User: The target is an HTH araC/xylS-type domain-containing protein from Prevotellaceae.

Target sequence: MQRNPQYRPDEVKSYRVRELFNRFMMLMERDFKLSRDVNYYASLMNISPKYLTNIVRQVTGHTPKVIIDQYVILQVKMQLRRTSQSIKELAWEYHFADASFFCRYFKKHTGQTPQEVRQ

Starting nanobody: EVQLQASGGGFVQPGGSLRLSCAASGATSGILLMGWFRQAPGKEREFVSAISTFFSGTHYYADSVKGRFTISRDNSKNTVYLQMNSLRAEDTATYYCAWDKLLSGSIIRTYWGQGTQVTVSS

Backbone model:
């Protein structure tokens, strides 16, 4: 094993974990406005949500849900600050059921209303 | 308990350049986004530029500063820079740095530095 540098089991596992993590990040950054559901991304990757969670925790120390929420919130904050889109338009764009759900989601994750961030 | 210190402001003629710095100290783990905002007297604070530390879309600029301002970072010093070129009178403002940090779970909090004054006048 130590005299056969062509085979490194731990390196193979680390490479696969990194590859799957990168795949998740690419899909999430592509589809973040469409879906915040971990099952959606796991299905696209043909892996279980549990396996996806293990992968993301190994790389980041966080669950996929936390990573998705981080990305959504940062993108919404950037849109609030860079555009004049109404709250209703943003909720529609991000596929929230309505503006009320969107505002509660945003305040849960930032401590602020969308109006407060825009100011 | 992140503390942010912005510096590098000053007086400059139109067309001149300045470089702002924002250094962070304290609990700097979990930083997601580092950015600059500005506020002129009597106006609302507005977004200038930001840099992501984790996601692939890394650099953001307000339309009014694209091509003139460049944001960059130095991870070894927890410092973000804003290189401001081709400055105009309308860039006159107090410039604030702000960092978004992930707290427990899904909570993202914005920490603000004290402002540094930029004045562009002939």
């Amino acid at each position: 094993m130590q005299r056969n540098p062509q085979y490194r089991p731990d390196e193979v596992k680390s490479y696969r974990v990194r590859e799957l993590f990168n795949r998740f990040m690419m899909l999430m950054e592509r589809d973040f406005k469409l879906s915040r559901d971990v099952n959606y991304y796991a299905s696209l990757m043909n892996i279980s949500p549990k396996y996806l969670t293990n992968i993301v925790r190994q790389v980041t120390g966080h669950t996929p849900k936390v990573i998705i929420d981080q990305y959504v919130i940062l993108q919404v904050k950037m849109q609030l600050r860079r555009t004049s889109q109404s709250i209703k338009e943003l909720a529609w764009e991000y596929h929230f059921a309505d503006a009320s759900f969107f505002c509660r989601y945003f305040k849960k994750h930032t401590g602020q209303t969308p109006q407060e961030v825009r100011q | 308990e992140v503390q942010l210190q912005a510096s590098g402001g000053g007086f400059v003629q139109p067309g001149g350049s300045l470089r702002l710095s924002c250094a962070a100290s304290g609990a700097t783990s979990g930083i997601l986004l580092m950015g600059w905002f500005r506020q002129a007297p009597g106006k609302e604070r507005e977004f200038v530029s930001a840099i992501s530390t984790f996601f692939s879309g890394t650099h953001y600029y307000a339309d009014s500063v694209k091509g003139r301002f460049t944001i960059s970072r130095d991870n070894s010093k927890n410092t973000v820079y804003l290189q401001m070129n081709s400055l105009r009178a309308e860039d006159t403002a107090t410039y604030y740095c702000a960092w978004d940090k992930l707290l427990s779970g899904s909570i993202i909090r914005t920490y603000w530095g004290q402002g540094t004054q930029v004045t562009v006048s002939s």

Model: All structures and binding outcomes here are computed predictions, not measurements.

User: In the first trial, does the binder substitution G105L weaken or strengthen the grip?

Model: It weakens the predicted grip, so the starting design remains the reference, the best design so far. G105 has no steady contact with the target, and the leucine variant cannot be placed reliably, so the contacts do not explain the loss.

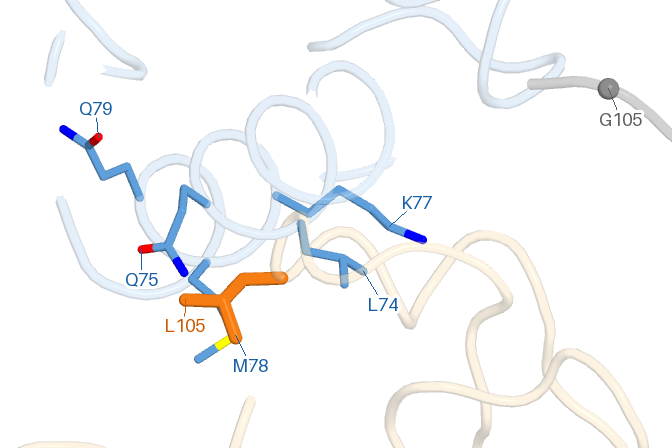
G105L is overlaid on the reference pose, with the old residue gray, the new one orange, and target L74, Q75, K77, M78 and Q79 blue. The close-ups each come from a single predicted structure, whose polar contacts are dashed; the text goes by what most predictions agree on, which may be fewer bonds.

User: Which direction does binding move with D100R and G105S?

Model: Sharply downward, in the prediction. Binder D100 rests against target L74 and forms a salt bridge with target K77, while the variant has no dependable pose. Arginine would put a positive charge beside that lysine, a plausible cause, though G105S is not tested separately.

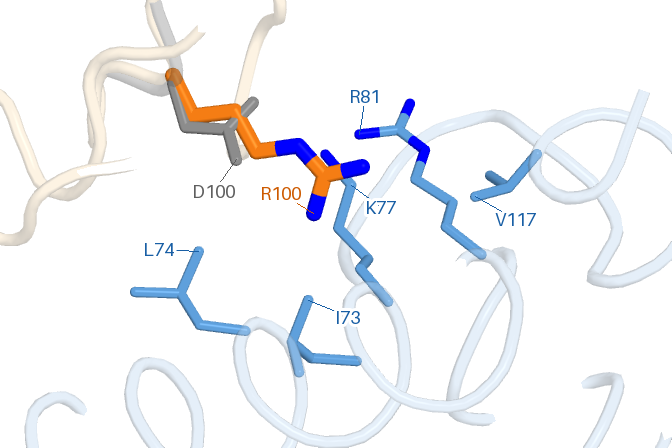
D100R is overlaid on the reference pose beside target I73, L74, K77 and R81.

User: Does binding go down after D100H with G105N?

Model: Yes, predicted binding falls a long way, and the binder's placement is uncertain. Histidine is mostly uncharged and would probably give up the salt bridge to target K77, but the asparagine may also contribute.

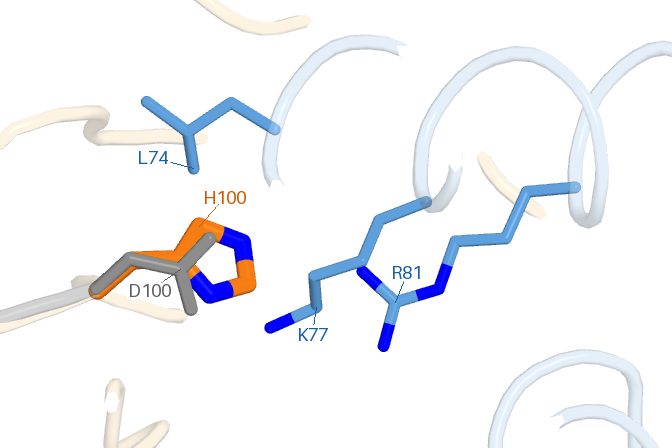
D100H is overlaid on the reference pose beside target L74, K77 and R81.

User: Is F55W with I108V a neutral change?

Model: No, it is predicted to be detrimental. Binder F55 nestles among target M25, M28, Q70, Y71 and L74, while binder I108 touches target Q70 and I73 and pairs backbones with target H109. One side chain grows and the other shrinks, and without a trustworthy pose neither can be singled out.

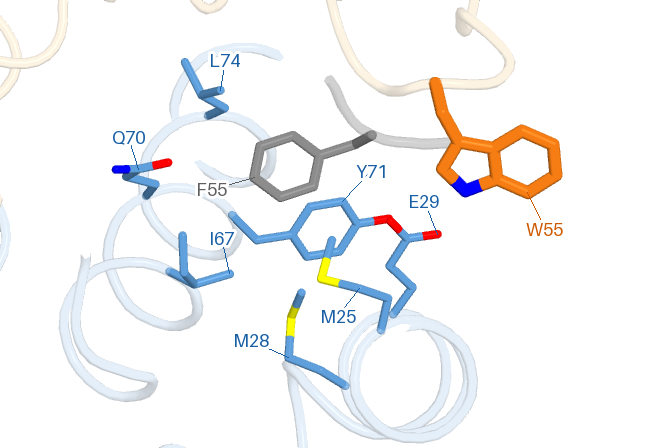
F55W is overlaid on the reference pose among target M25, M28, Q70, Y71 and L74.

User: Does D100W alone loosen or tighten the grip?

Model: It loosens the modelled grip, and no clear binding arrangement emerges. Tryptophan is bulky and cannot form a salt bridge with target K77, which suggests that hydrophobic surface is no replacement for the acid here.

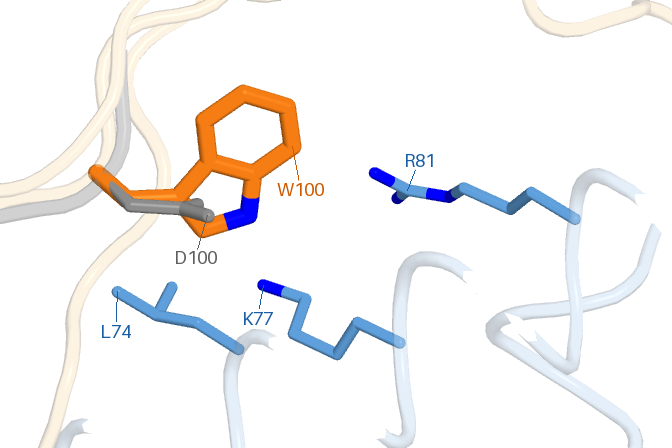
D100W is overlaid on the reference pose near target L74, K77 and R81.

User: Which way does binding move with D100E?

Model: Strongly upward, by prediction, and this becomes the reference. E100 keeps the contact with target L74 and the salt bridge to K77, lies against that lysine, and adds a salt bridge to target R81. The backbone of binder I108 also gains a hydrogen bond to target K77. Glutamate carries the same charge one methylene farther out, which apparently brings both basic residues within reach.

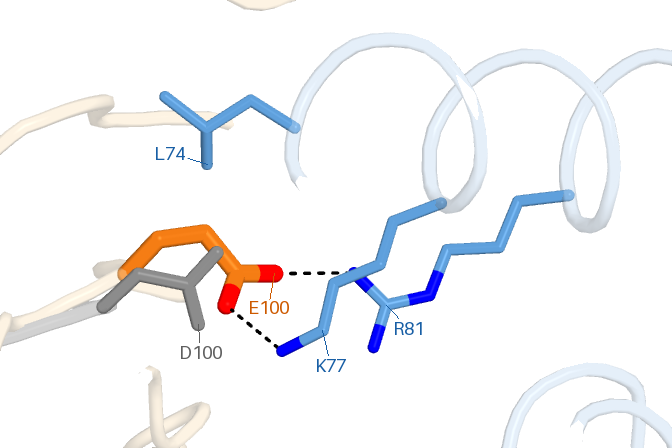
D100E is shown with target L74, K77 and R81.

User: With E100 in place, does binding drop after I108N?

Model: Yes, computed binding drops steeply. N108 keeps the backbone pairing with target H109 and hydrogen-bonds to target Q70 and K77, but the isoleucine's packing against Q70 and I73 is gone. Binder L32 and E100 also lose target L74, and binder F54 loses target M25. New polar contacts, including a salt bridge from binder D63 to target R82, seem not to repay the lost packing.

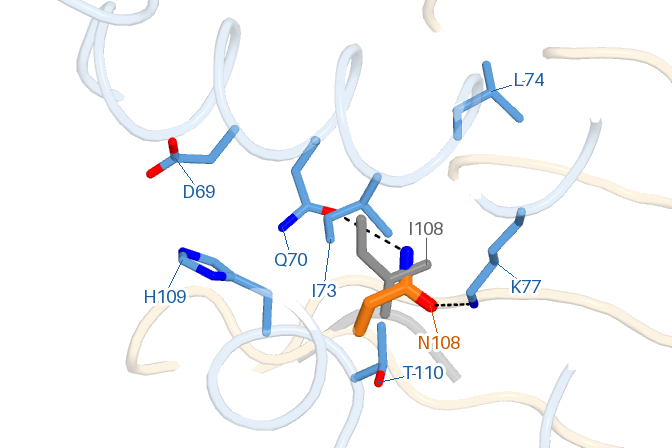
I108N is shown with target Q70, I73, L74, K77 and H109.

User: Is S104D with S106D neutral for binding?

Model: No, it is predicted to be beneficial, and both join E100 in the reference. Position 104 has no lasting target contact before or after. Binder S106 only grazes target V66 and H109, whereas D106 settles against V66. Added negative charge may also suit a target rich in lysine and arginine, but neither aspartate forms a salt bridge, and the credit cannot be divided.

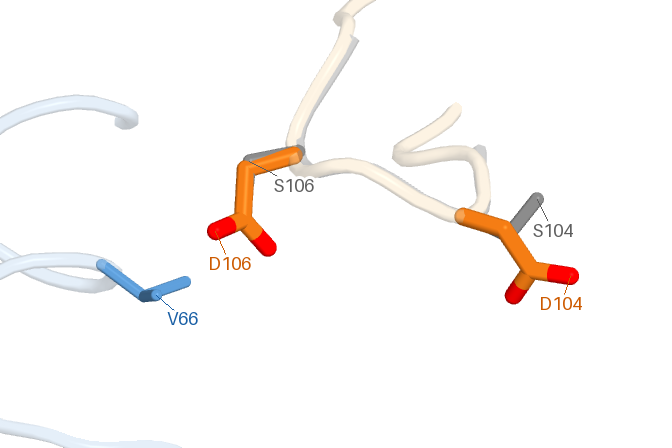
S104D and S106D are shown with target V66.

User: Do F55I and D106S together weaken or strengthen the hold?

Model: They greatly weaken the predicted hold. Binder F55 spans target M25, M28, E29, Q70, Y71 and L74, but I55 meets only target F21. Binder S106 leaves target V66 and just brushes K108 and H109, while binder F54 and I107 lose target T60 and H109, respectively. A smaller, branched side chain probably covers this patch less well than a flat ring, though the return to serine may also matter.

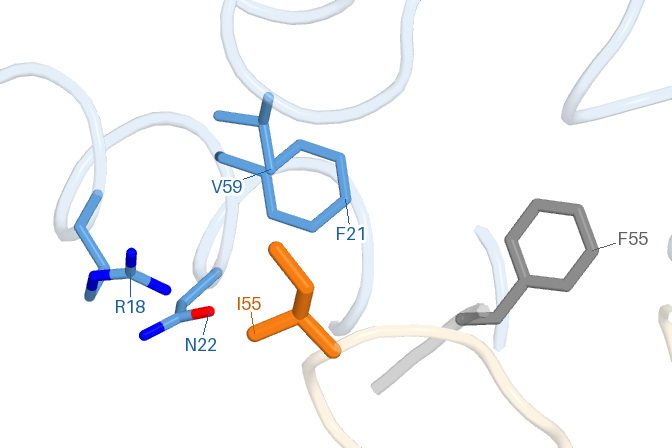
F55I is shown near target R18, F21, N22 and V59, with the reference binder overlaid on the variant's pose.

User: Where does binding go with F55K and D106Y?

Model: Far downward in the prediction, with no reliable placement. Lysine would bring a charge into the largely nonpolar surroundings of binder F55, and tyrosine would add bulk beside target V66. Either could be responsible.

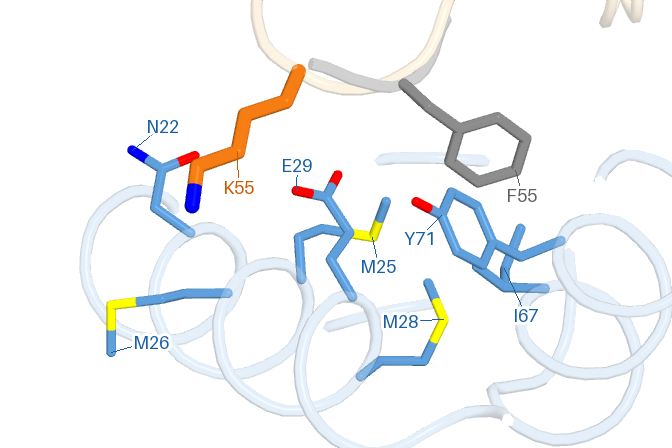
F55K is shown with target N22, M25, M28, E29 and Y71.

User: Does binding fall with I107S alone?

Model: Yes, modelled binding falls heavily. Binder I107 leans on target H109 and T110, whereas serine makes no stable contact. The pose shifts, and despite some new contacts, binder L32 loses target L74 and binder F55 loses target Q70. The isoleucine's hydrophobic bulk likely helps anchor the binder's CDR3 loop in this reference.

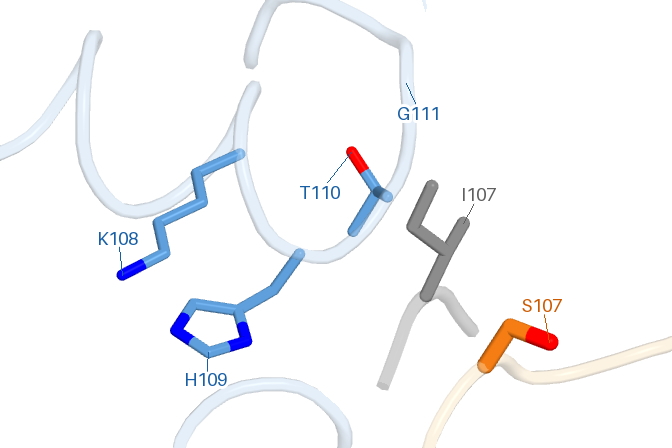
I107S is shown with target K108, H109, T110 and G111.

User: Is I107S neutral when paired with D106S?

Model: No, the pair is predicted to be very detrimental, and the pose is unresolved. It replaces the side chains that meet target V66, H109 and T110. Since I107S is already costly alone, this says little about D106S beyond its failure to rescue the design.

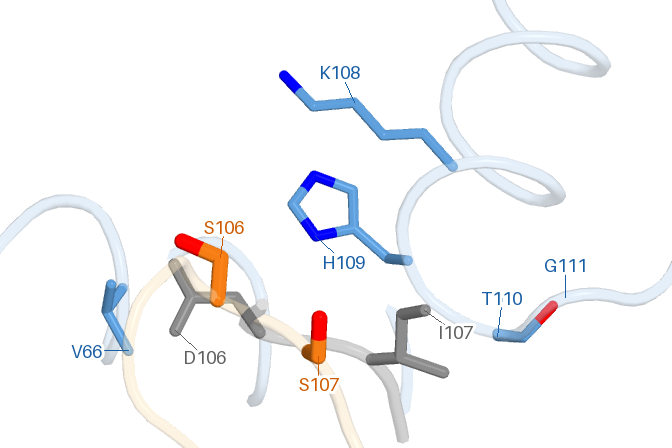
D106S and I107S are shown with target V66, K108, H109 and T110.

User: Do L102R and I107Q loosen or tighten the grip?

Model: They loosen the expected grip severely. Binder L102 lies against target Q70, and binder I107 against target H109 and T110. Making both polar may strip useful packing from CDR3, but the variant has no credible pose to confirm that.

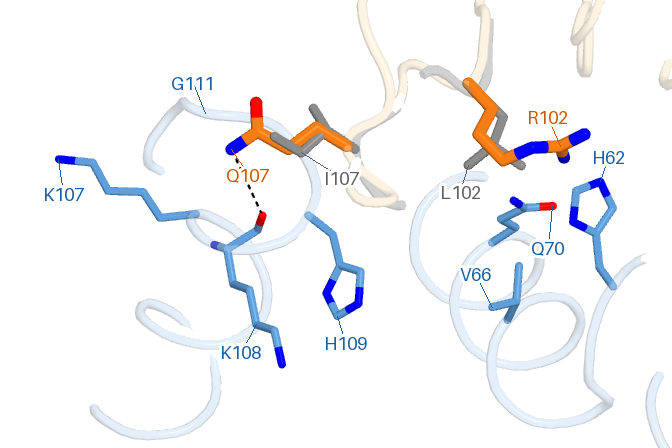
L102R and I107Q are shown with target H62, V66, Q70, K108 and H109.

User: Which direction does binding take with F55W and I107H?

Model: Steeply downward, as computed, again without a settled pose. Tryptophan may crowd the site around target M25 and Y71, and histidine may be a poor stand-in for isoleucine against target H109. Both trials containing F55W fare worse, but neither isolates it.

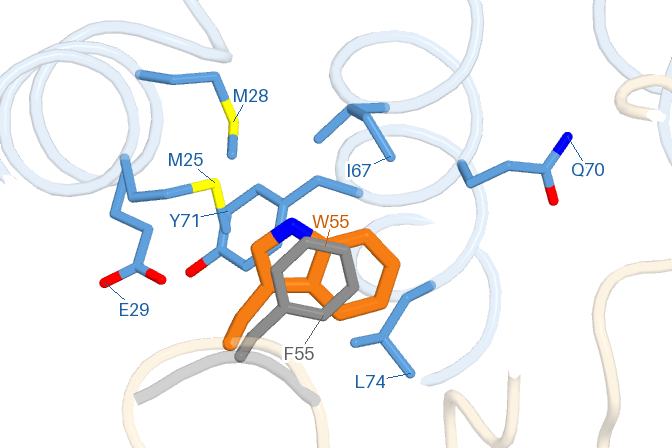
F55W is shown among target M25, M28, E29, Q70, Y71 and L74.

User: Does binding go down after G105S with I108V?

Model: No, predicted binding goes up instead, and both substitutions enter the reference. S105, like the glycine, has no steady target contact. V108 keeps target Q70 but loses I73 and the backbone hydrogen bonds to target K77 and H109. The pose shifts: binder F54 trades target T60 and I67 for E29 and Y71, binder F47 gains target R81, and binder L32 loses target L74.

The gain may come from this reseating, since the local contacts do not explain it. Each substitution appears earlier in a losing pair, so a failed pair need not rule out its members.

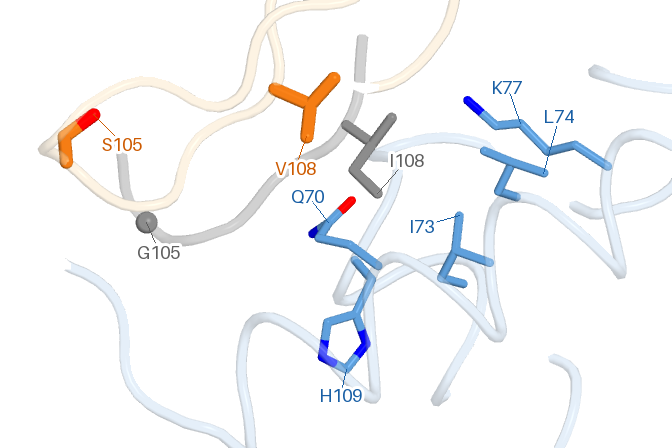
G105S and I108V are shown with target Q70, I73, L74, K77 and H109.

User: Which design is best overall?

Model: The one carrying D100E, S104D, G105S, S106D and I108V, numbered sequentially along the nanobody. Its interface is modelled with confidence, and it is predicted to bind far better than the start.

Final sequence: EVQLQASGGGFVQPGGSLRLSCAASGATSGILLMGWFRQAPGKEREFVSAISTFFSGTHYYADSVKGRFTISRDNSKNTVYLQMNSLRAEDTATYYCAWEKLLDSDIVRTYWGQGTQVTVSS

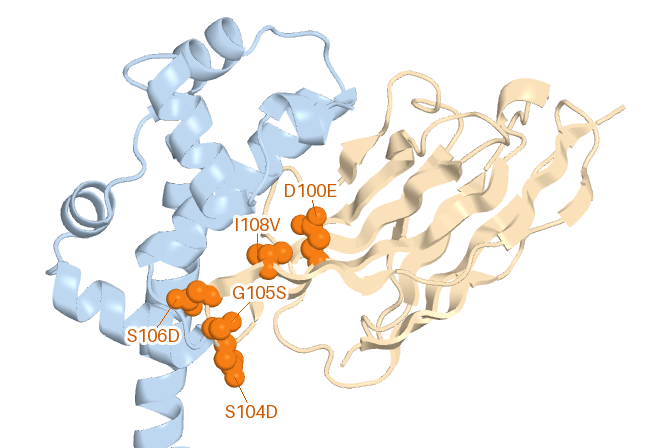
The final complex shows the target in pale blue, the binder in pale orange, and side chains that differ from the start as orange spheres.

User: What does this target want from a binder?

Model: Most clearly, the predictions favor an acid at binder position 100 facing target K77, with glutamate well ahead of aspartate. They also favor broad aromatic and hydrophobic cover of the target's helices. In the final design, binder F54 and F55 cover the patch around target M25 and E29, while binder L33, F37, F47 and Y60 share target L74, M78 and R81. Hydrogen bonds join binder S56 to target E29 and Y71, and binder Y60 to target Q75. Of these supporting positions, only 55 is varied.

In CDR3, the favored design has L102 and V108 against target Q70, and D106 against target V66 with a hydrogen bond to target H62. D104 with D106, and S105 with V108, are supported only as pairs. Binder I107 is worth keeping, although its contacts do not persist in the final pose.

The predictions argue against removing the acid at 100, placing leucine at 105, or making 107 or 108 polar. Replacing F55 or putting arginine at 102 also looks unfavorable, though that evidence comes only from paired substitutions.